# Reading a minibinder interface on a Rathayibacter DUF6924 protein

The target is a DUF6924 domain-containing protein from Rathayibacter, and the sequence here may be just one domain of it.

Target sequence: MTISKIPRTKQVPVLRCDYSNDELWEHTWQEIQNATEEDFQPTVERVEDRSWDGLDTAVALEMVRSLKKSYPHPLVFFADAITMSTPEHTLFVAWAWKDEYEGQSMRCLPSDVLAIENNVIDNMPWEEFYDLVGEDGVSRME

The binder is a helical miniprotein of 88 residues.

Starting sequence: MRRDRRIRLLIRMAVHVYLDAKNLSGSPEDIRELLELVIEAFEKYPDEFERELERVRRKRRGKPPVNISPKQVALNKRYLRRLLRRMR

Predicted structure:
Amino acid sequence: MTISKIPRTKQVPVLRCDYSNDELWEHTWQEIQNATEEDFQPTVERVEDRSWDGLDTAVALEMVRSLKKSYPHPLVFFADAITMSTPEHTLFVAWAWKDEYEGQSMRCLPSDVLAIENNVIDNMPWEEFYDLVGEDGVSRME
Amino acid sequence: MRRDRRIRLLIRMAVHVYLDAKNLSGSPEDIRELLELVIEAFEKYPDEFERELERVRRKRRGKPPVNISPKQVALNKRYLRRLLRRMR
Repeated sequence: MTISKIPRTKQVPVLRCDYSNDELWEHTWQEIQNATEEDFQPTVERVEDRSWDGLDTAVALEMVRSLKKSYPHPLVFFADAITMSTPEHTLFVAWAWKDEYEGQSMRCLPSDVLAIENNVIDNMPWEEFYDLVGEDGVSRME
Repeated sequence: MRRDRRIRLLIRMAVHVYLDAKNLSGSPEDIRELLELVIEAFEKYPDEFERELERVRRKRRGKPPVNISPKQVALNKRYLRRLLRRMR
């Protein structure tokens, strides 16, 4: 089975990569959305394709590496098996542009998605979040 | 240590806001409150602030200023307030 490519979405994509539990996926998505403050919403959209079910981070990074230079978003988020199996529901996030951060990735909390995706294009560059990565691979703002 | 990481995050956010202070958008109240939080961060950790300020200035040399949207101003206010409260 061929694994689908990362789509060119209007907003930063959150790819569903584990299809074992629809309720847990919906809960994780609500955690991302509930990070909003006073009518602010993350500028992300969830994307589903069953060809991504069970992909690991090495495959995710290959998918990101194959993106064209014209890819519009600086980030791609992946909700994978680790997202579904850990209590914090951490997402895998990879830098998508072919610049000084090419090839870099980390995990993040669903509640931090808004801060990360907004700041990397506006206020704080990716490296400020990347430098916060702990021994477990997770960048935590709090 | 978690405290050291929190101080680093607090100061990094505050320094970026400080350097972009002319480019903050939104209500005067939100802008004032955000800048007051930056001042509080500086007063609490002045050596860390000075160090991060120099580091970020060096990285920014030759780069155009960044406009900070009303959405981002409101978010930064919330994050700085939460970080400062957790350090009490």

The site on the target combines helical surface, including Leu114, Ala115, Asn118, Glu128 and Leu132, with loops around Phe40 and Asn123 and the chain's end at Met141 and Glu142. It is rich in acidic side chains, with nonpolar ones among them. The binder faces it mainly with helices 1 and 4.

Every structure and every gain or loss of binding described here comes from computation, with no measurement to confirm it. Each mutant is made from the running best and compared with it, and all changes are to the binder.

## 1. Position 72

What happens when p.Gln72Met replaces an amide with a nonpolar side chain in helix 4? Predicted binding is weaker, and the starting design stays the running best.

Gln72 hydrogen-bonds to the target's Asn119 and lies against Asn123. Methionine has a similar reach but lacks the amide, so losing that bond may be the cost. The mutant cannot be placed reliably on the target, leaving its own contacts unknown.

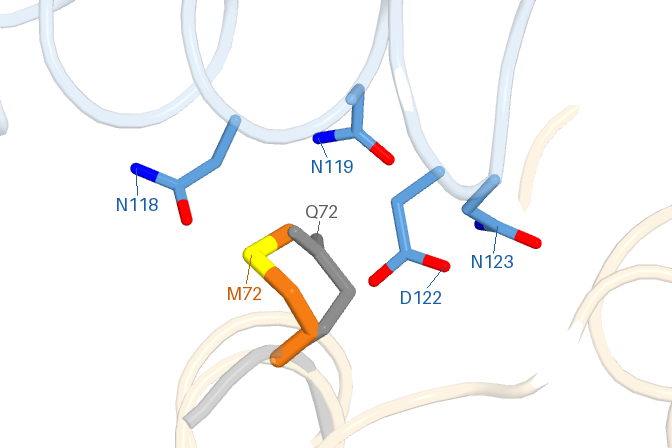
The p.Gln72Met mutant is laid onto the earlier pose, with the old side chain gray, the new one orange and target residues Asn118, Asn119, Asp122 and Asn123 blue. The close-ups each come from a single predicted structure, whose polar contacts are dashed; the text goes by what most predictions agree on, which may be fewer bonds.

## 2. Positions 67 and 71

How does the binder fare with p.Asn67His in the loop before helix 4 and p.Lys71Leu in the helix itself? The pair is predicted to destabilize the complex and is dropped.

Asn67 only grazes the target's Asp122, whereas Lys71 rests on Phe40 and hydrogen-bonds to the backbone of Gln41. Leucine's side chain can donate no such bond, which makes it the likelier cause, but the changes are not separated and the mutant's pose is uncertain.

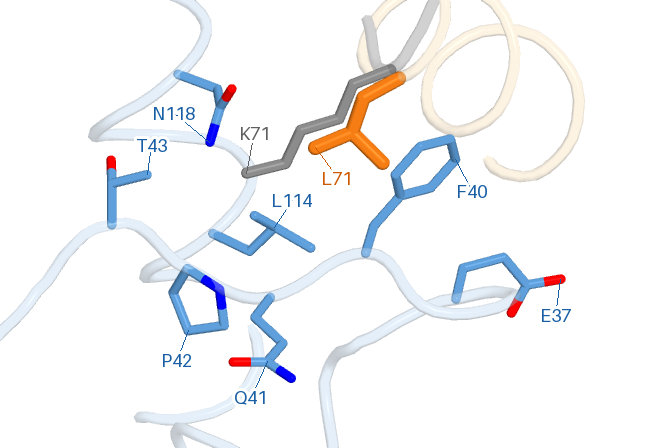
The p.Lys71Leu change is laid onto the earlier pose, near target residues Phe40, Gln41 and Asn118.

## 3. Positions 72, 74 and 78

What if p.Gln72Met comes with p.Ala74Arg and p.Arg78Tyr, all in helix 4? Predicted binding is much stronger, and this mutant becomes the running best.

Where Arg78 leaned only on the target's Glu37, Tyr78 lies against Thr36, Glu38 and Phe40 and hydrogen-bonds to Glu37. A broad ring with a polar tip plausibly suits a loop that is both aromatic and acidic. Arg74 touches Phe40, as alanine did, and Met72 fits among Asn118, Asn119 and Asp122. Because methionine alone was unfavorable, the gain seems to need one or both of its companions.

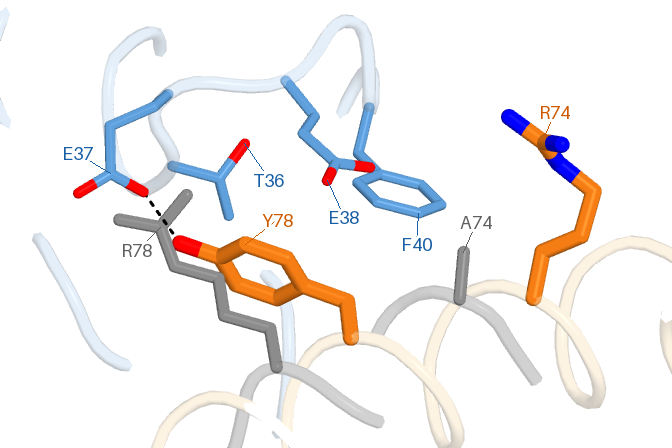
The p.Arg78Tyr and p.Ala74Arg changes are shown with target residues Thr36, Glu37, Glu38 and Phe40.

## 4. Position 66

Does a positive charge in the loop before helix 4, p.Val66Lys, make a difference? Predicted binding is essentially unchanged, so valine stays.

Val66 touches the target's Asp122, and lysine touches Asn123 as well, without forming a salt bridge. Meanwhile, the binder's His16 and Arg60 lose contacts with Asn123, so gains and losses may cancel.

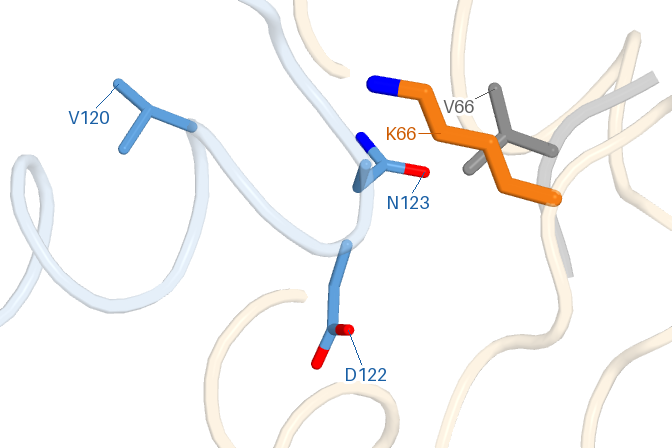
The p.Val66Lys change is shown with target residues Val120, Asp122 and Asn123.

## 5. Positions 2, 63 and 72

What follows from p.Arg2Phe in helix 1, p.Lys63Glu in the loop and p.Met72Phe in helix 4? Together they are predicted to destabilize the complex severely, and none is kept.

Arg2 lay against the target's Glu142 and Lys63 formed a salt bridge with Glu100, but neither replacement holds a lasting contact. Phe72 keeps Asn118 and Asp122 while losing Asn119. The binder's Tyr78 also loses its hydrogen bond. Removing positive charge beside an acidic surface could explain the loss, as could the rigid ring at position 72.

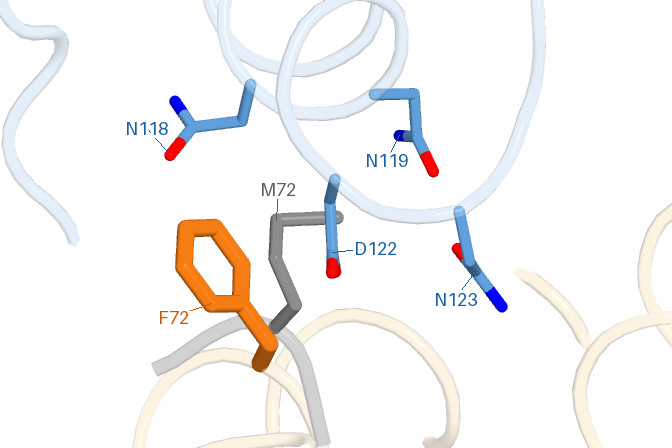
The p.Met72Phe change is shown with target residues Asn118, Asn119, Asp122 and Asn123.

## 6. Positions 72 and 78

Where do p.Met72Gln and p.Tyr78Arg, which restore two starting residues, leave the design? Predicted binding is far weaker, and the running best stands.

The changes remove methionine from beside the target's Asn118 and Asn119 and tyrosine from the Phe40 loop, and no dependable pose emerges. This mutant differs from the start only by Arg74, so that arginine alone cannot account for the gain in mutant 3.

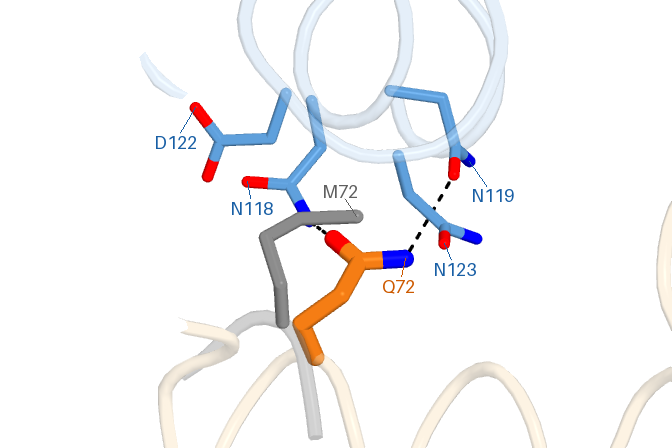
The p.Met72Gln change is shown with target residues Asn118, Asn119, Asp122 and Asn123.

## 7. Positions 5, 74 and 78

How do p.Arg5Lys in helix 1 and p.Arg74Phe and p.Tyr78Ala in helix 4 act together? They sharply weaken predicted binding and are set aside.

Lys5 hydrogen-bonds to the target's backbone at Val133, where arginine did so at Glu142. Phe74 still touches Phe40. Ala78, however, reaches only Glu37, giving up tyrosine's hydrogen bond and its contacts with Thr36, Glu38 and Phe40. Taken with mutant 6, this points toward Tyr78, although it is never changed alone.

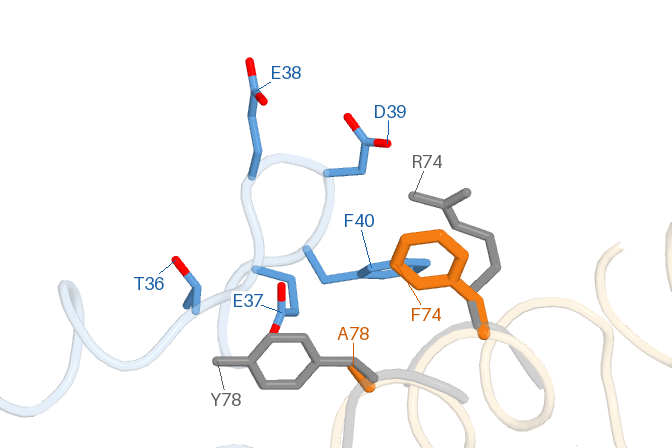
The p.Tyr78Ala and p.Arg74Phe changes are shown with target residues Thr36, Glu37, Glu38 and Phe40.

## 8. Positions 8 and 82

What comes of exchanging two arginines through p.Arg8Asp in helix 1 and p.Arg82Tyr in helix 4? The complex is predicted to be much less stable, so both arginines stay.

Arg8 only brushed the target's Leu132, and aspartate makes no persistent contact. Tyr82 touches and hydrogen-bonds to Glu142 but cannot replace arginine's salt bridge, and the binder's Arg86 loses its bridge to Glu142 too. A neutral hydrogen bond may be a poor substitute for charge pairing here, and Asp8 adds negative charge toward an acidic target.

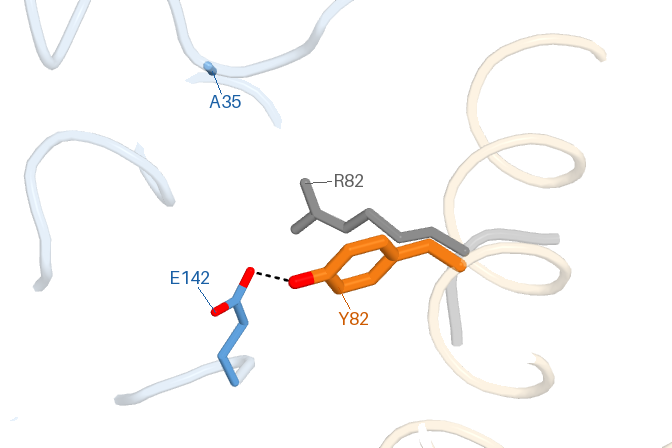
The p.Arg82Tyr change is shown with target residues Ala35 and Glu142.

## 9. Position 9

Does moving a side-chain branch in helix 1, p.Leu9Ile, matter? It is predicted to stabilize the complex, and the mutant takes over as the running best.

In the previous best, Leu9 rests on the target's Met141, while Ile9 meets both Met141 and Leu132. The binder's His16 loses contact with Pro125, but the balance is favorable. Isoleucine branches closer to the backbone and may simply fit this nonpolar patch better.

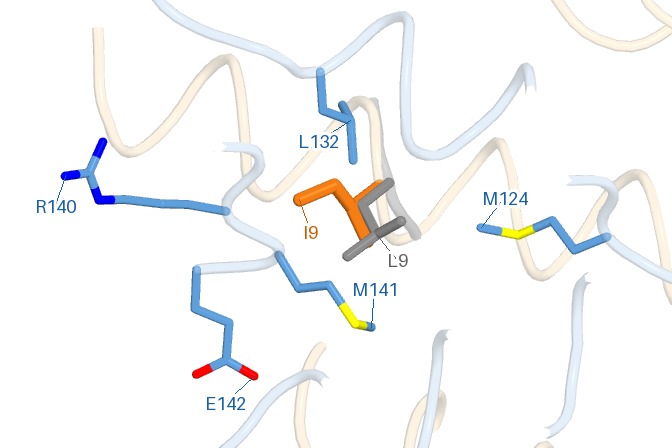
The p.Leu9Ile change is shown with target residues Met124, Leu132 and Met141.

## 10. Position 79

What is the effect of trimming a ring from helix 4 with p.Tyr79Ala? Predicted binding becomes far weaker, and tyrosine is retained.

Tyr79 sits against the target's Ala115 and Met141, and without it the binder has no trustworthy pose. A methyl group probably cannot fill the space between those nonpolar residues. Since this is the only change, the loss can be assigned to position 79.

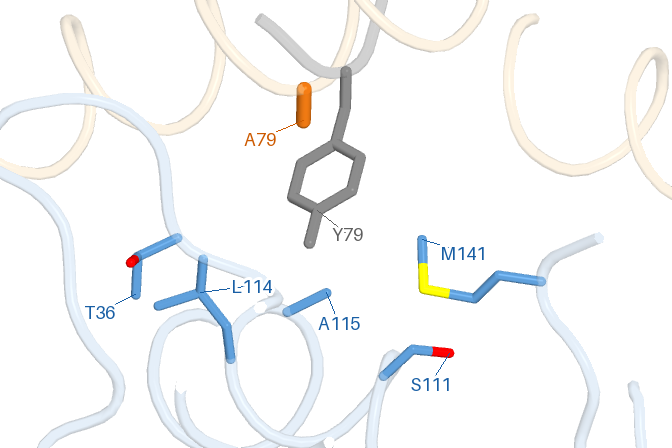
The p.Tyr79Ala change is shown with target residues Leu114, Ala115 and Met141.

## 11. Positions 7, 13 and 76

What do p.Ile7Leu and p.Met13Thr in helix 1 do alongside p.Asn76Asp in helix 4? Predicted binding is stronger, and all three enter the running best.

Position 7 has no regular target contact with either residue, and Thr13 touches the target's Met124 as methionine did. Asn76 scarcely reached Asn123, but Asp76 hydrogen-bonds to it, a natural pairing of carboxylate and amide. Elsewhere on the binder, Arg6 gains a salt bridge with Glu142 and Arg8 settles on Leu132, while His16 and Arg60 lose bonds to the Asn123 backbone. The new contacts may contribute, but no single change can be credited.

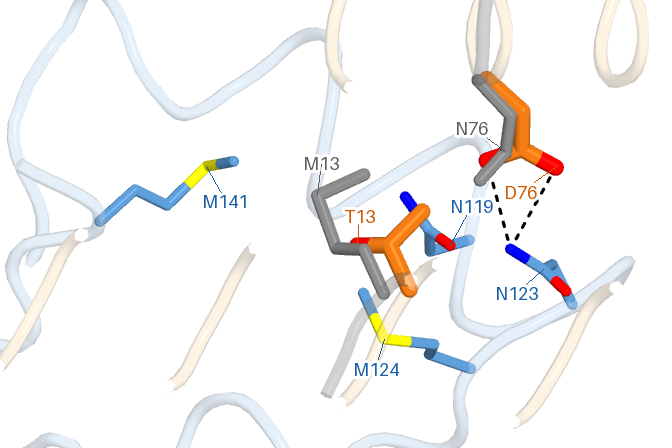
The p.Met13Thr and p.Asn76Asp changes are shown with target residues Asn119, Asn123, Met124 and Met141.

## 12. Positions 20 and 66

How does p.Val66Lys behave when joined by p.Asp20Asn in helix 1? This pairing is predicted to destabilize the complex greatly and is not carried forward.

Asp20 was only just in reach of the target's Asn123, and Asn20 has no stable contact. Lys66 trades valine's contact with Asp122 for a hydrogen bond to the Asn123 backbone. The binder's His16 gains Asn123 but loses Pro125, and the new contacts of Arg6 and Arg8 weaken or vanish. Lysine alone was neutral in mutant 4, so suspicion falls on Asn20 or the altered context. The local contacts do not explain so large a loss.

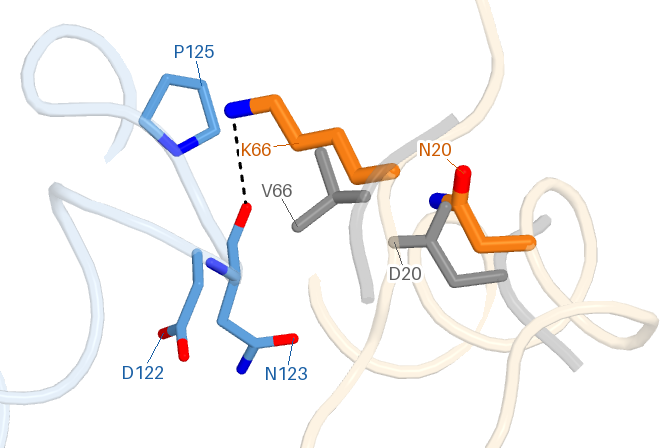
The p.Val66Lys and p.Asp20Asn changes are shown with target residues Asp122, Asn123 and Pro125.

## 13. Positions 12 and 52

What results from p.Arg12Ala in helix 1 with p.Glu52Lys in helix 3? The two are predicted to stabilize the complex, giving a new running best.

Arg12 formed salt bridges with the target's Glu128 and Asp131, whereas alanine merely touches Glu128. But Glu52 held a negative charge close to Glu128, and Lys52 turns that into a salt bridge, while the binder's Arg55 loses its own. The binder's Arg8 also reaches the Asp131 backbone, and Ile9 reaches Phe129. Relief of repulsion, perhaps with a closer fit of helix 1, may outweigh the lost bridges.

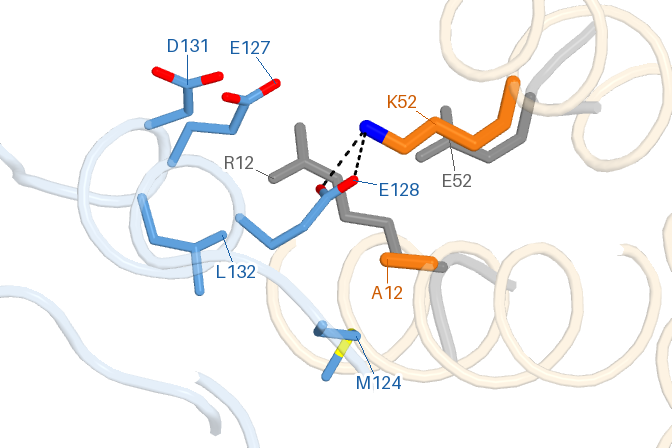
The p.Arg12Ala and p.Glu52Lys changes are shown with target residues Met124, Glu128 and Asp131.

## 14. Position 5

What does reversing a charge in helix 1 with p.Arg5Glu do? It weakens predicted binding, and arginine stays.

Arg5 lies along the target's Arg140 and hydrogen-bonds to the backbone of Glu142. Glutamate only skims Leu132, Arg140 and Met141, forming no salt bridge with Arg140. The binder's Arg6 also loses its bridge to Glu142. The position appears to prefer a long, positive hydrogen-bond donor.

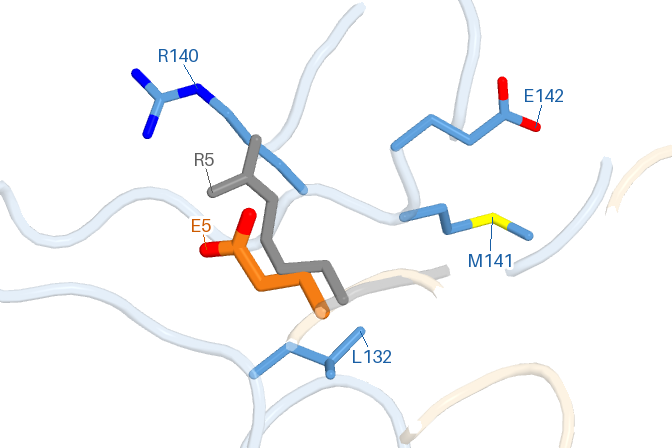
The p.Arg5Glu change is shown with target residues Leu132, Arg140, Met141 and Glu142.

## 15. Positions 5 and 52

And how does p.Arg5Lys fare with p.Lys52Ile in helix 3? Predicted binding stays about level, and the running best is unchanged.

Lys5 finds different partners, hydrogen-bonding to the target's backbone at Leu132 and Val133. Ile52 gives up the salt bridge with Glu128 and makes no lasting contact. Unless the effects offset each other, lysine serves at position 5 and the bridge from 52 is dispensable. Any benefit at 52 in mutant 13 may therefore lie mostly in removing the glutamate.

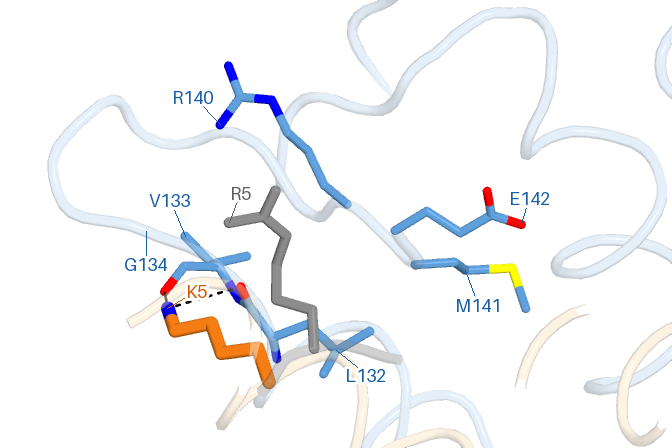
The p.Arg5Lys change is shown with target residues Leu132, Val133, Arg140 and Glu142.

## 16. Positions 5, 12 and 74

What happens when p.Arg5Glu and p.Ala12Ser in helix 1 accompany p.Arg74Asn in helix 4? Predicted binding is very much weaker, and all three are discarded.

The changes affect residues that met the target's Arg140 and Glu142, Glu128, and Phe40, respectively, and the resulting pose is too uncertain to read. Glu5 alone cost less, so Ser12, Asn74 or both probably add to the loss. The shorter asparagine may cover Phe40 poorly.

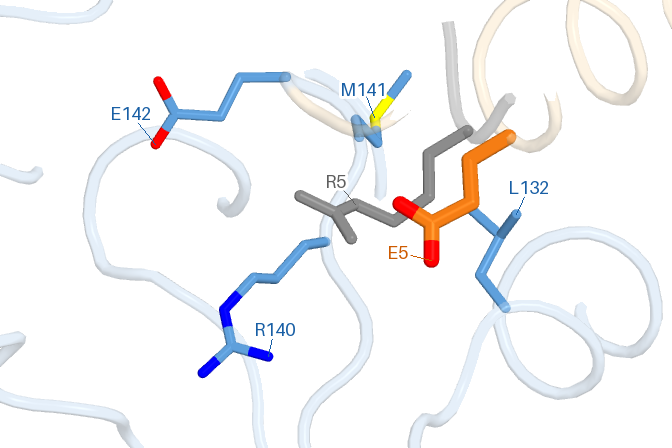
The p.Arg5Glu change is shown with target residues Leu132, Arg140, Met141 and Glu142.

## 17. Position 67

Does an acidic residue in the loop before helix 4, p.Asn67Asp, shift the balance? The predicted stability of the complex hardly moves, and asparagine is kept.

Both side chains only graze the target's Asp122. The position is probably too peripheral for the added charge to matter.

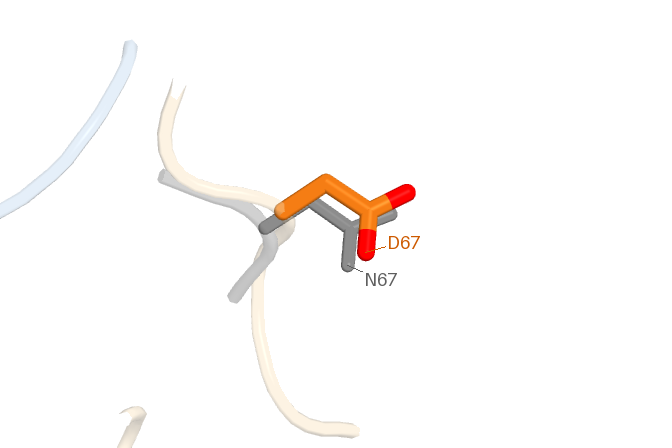
The p.Asn67Asp change is shown, with no target residue close enough to be drawn.

## 18. Position 83

What does p.Leu83Ile do in helix 4? It leaves predicted binding much as it was and is not adopted.

Leu83 touches the target's Glu142, and isoleucine lets that contact go. A nonpolar touch on a charged residue seems to add little, so the swap that helped at position 9 has no comparable effect here.

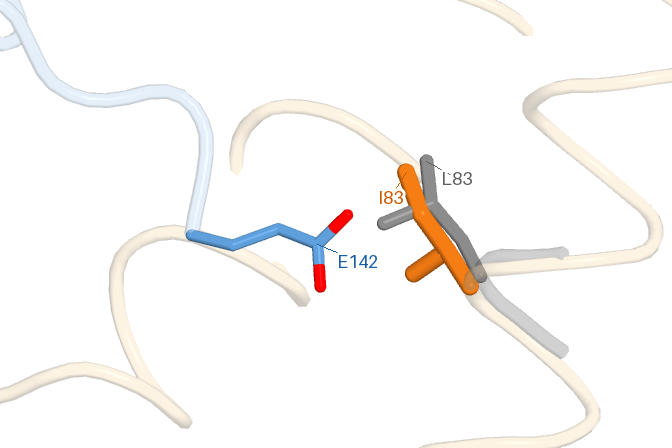
The p.Leu83Ile change is shown with target residue Glu142.

## What this target asks of a binder

The best design overall is mutant 13, whose predicted binding is far stronger than that of the start and whose modelled interface is confident. It carries p.Ile7Leu, p.Leu9Ile, p.Arg12Ala, p.Met13Thr, p.Glu52Lys, p.Gln72Met, p.Ala74Arg, p.Asn76Asp and p.Arg78Tyr.

Final sequence: MRRDRRLRILIATAVHVYLDAKNLSGSPEDIRELLELVIEAFEKYPDEFERKLERVRRKRRGKPPVNISPKMVRLDKYYLRRLLRRMR

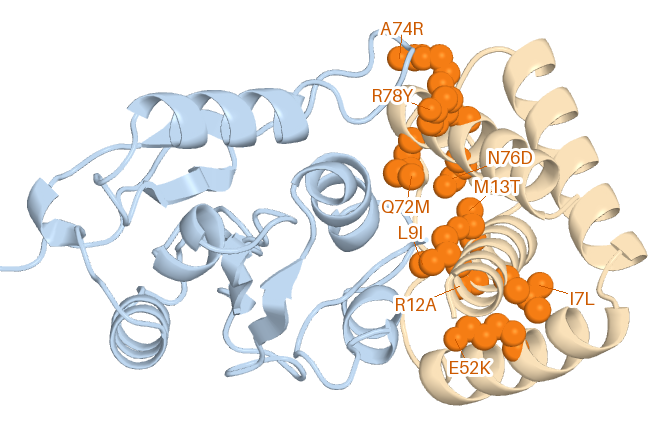
The final complex is shown with the target pale blue, the binder pale orange and the side chains that differ from the start as orange spheres.

The predictions favor a binder that covers the target's nonpolar patches with well-fitting side chains. Single changes support Tyr79 against Ala115 and Met141, and Ile9 against Leu132 and Met141. Combined changes support Tyr78 on the Phe40 loop, accompanied by Arg74 and by the flexible Met72 beside Asn118 and Asn119. They also support a small residue at 12 and a hydrogen-bond acceptor at 76 for Asn123. The binder's His16 and Leu75 contact the target from start to finish but are untested.

Around this core, the predictions favor positive side chains facing the acidic rim: a basic donor at binder position 5, Arg82 toward Glu142 and probably Lys63 toward Glu100. They argue against shrinking either tyrosine, against glutamate at 5 and, less directly, against acids at 8, 52 and 63. Charge needs the right place, however, since lysine at 66 brings no predicted gain and aspartate at 76 belongs to a favored mutant.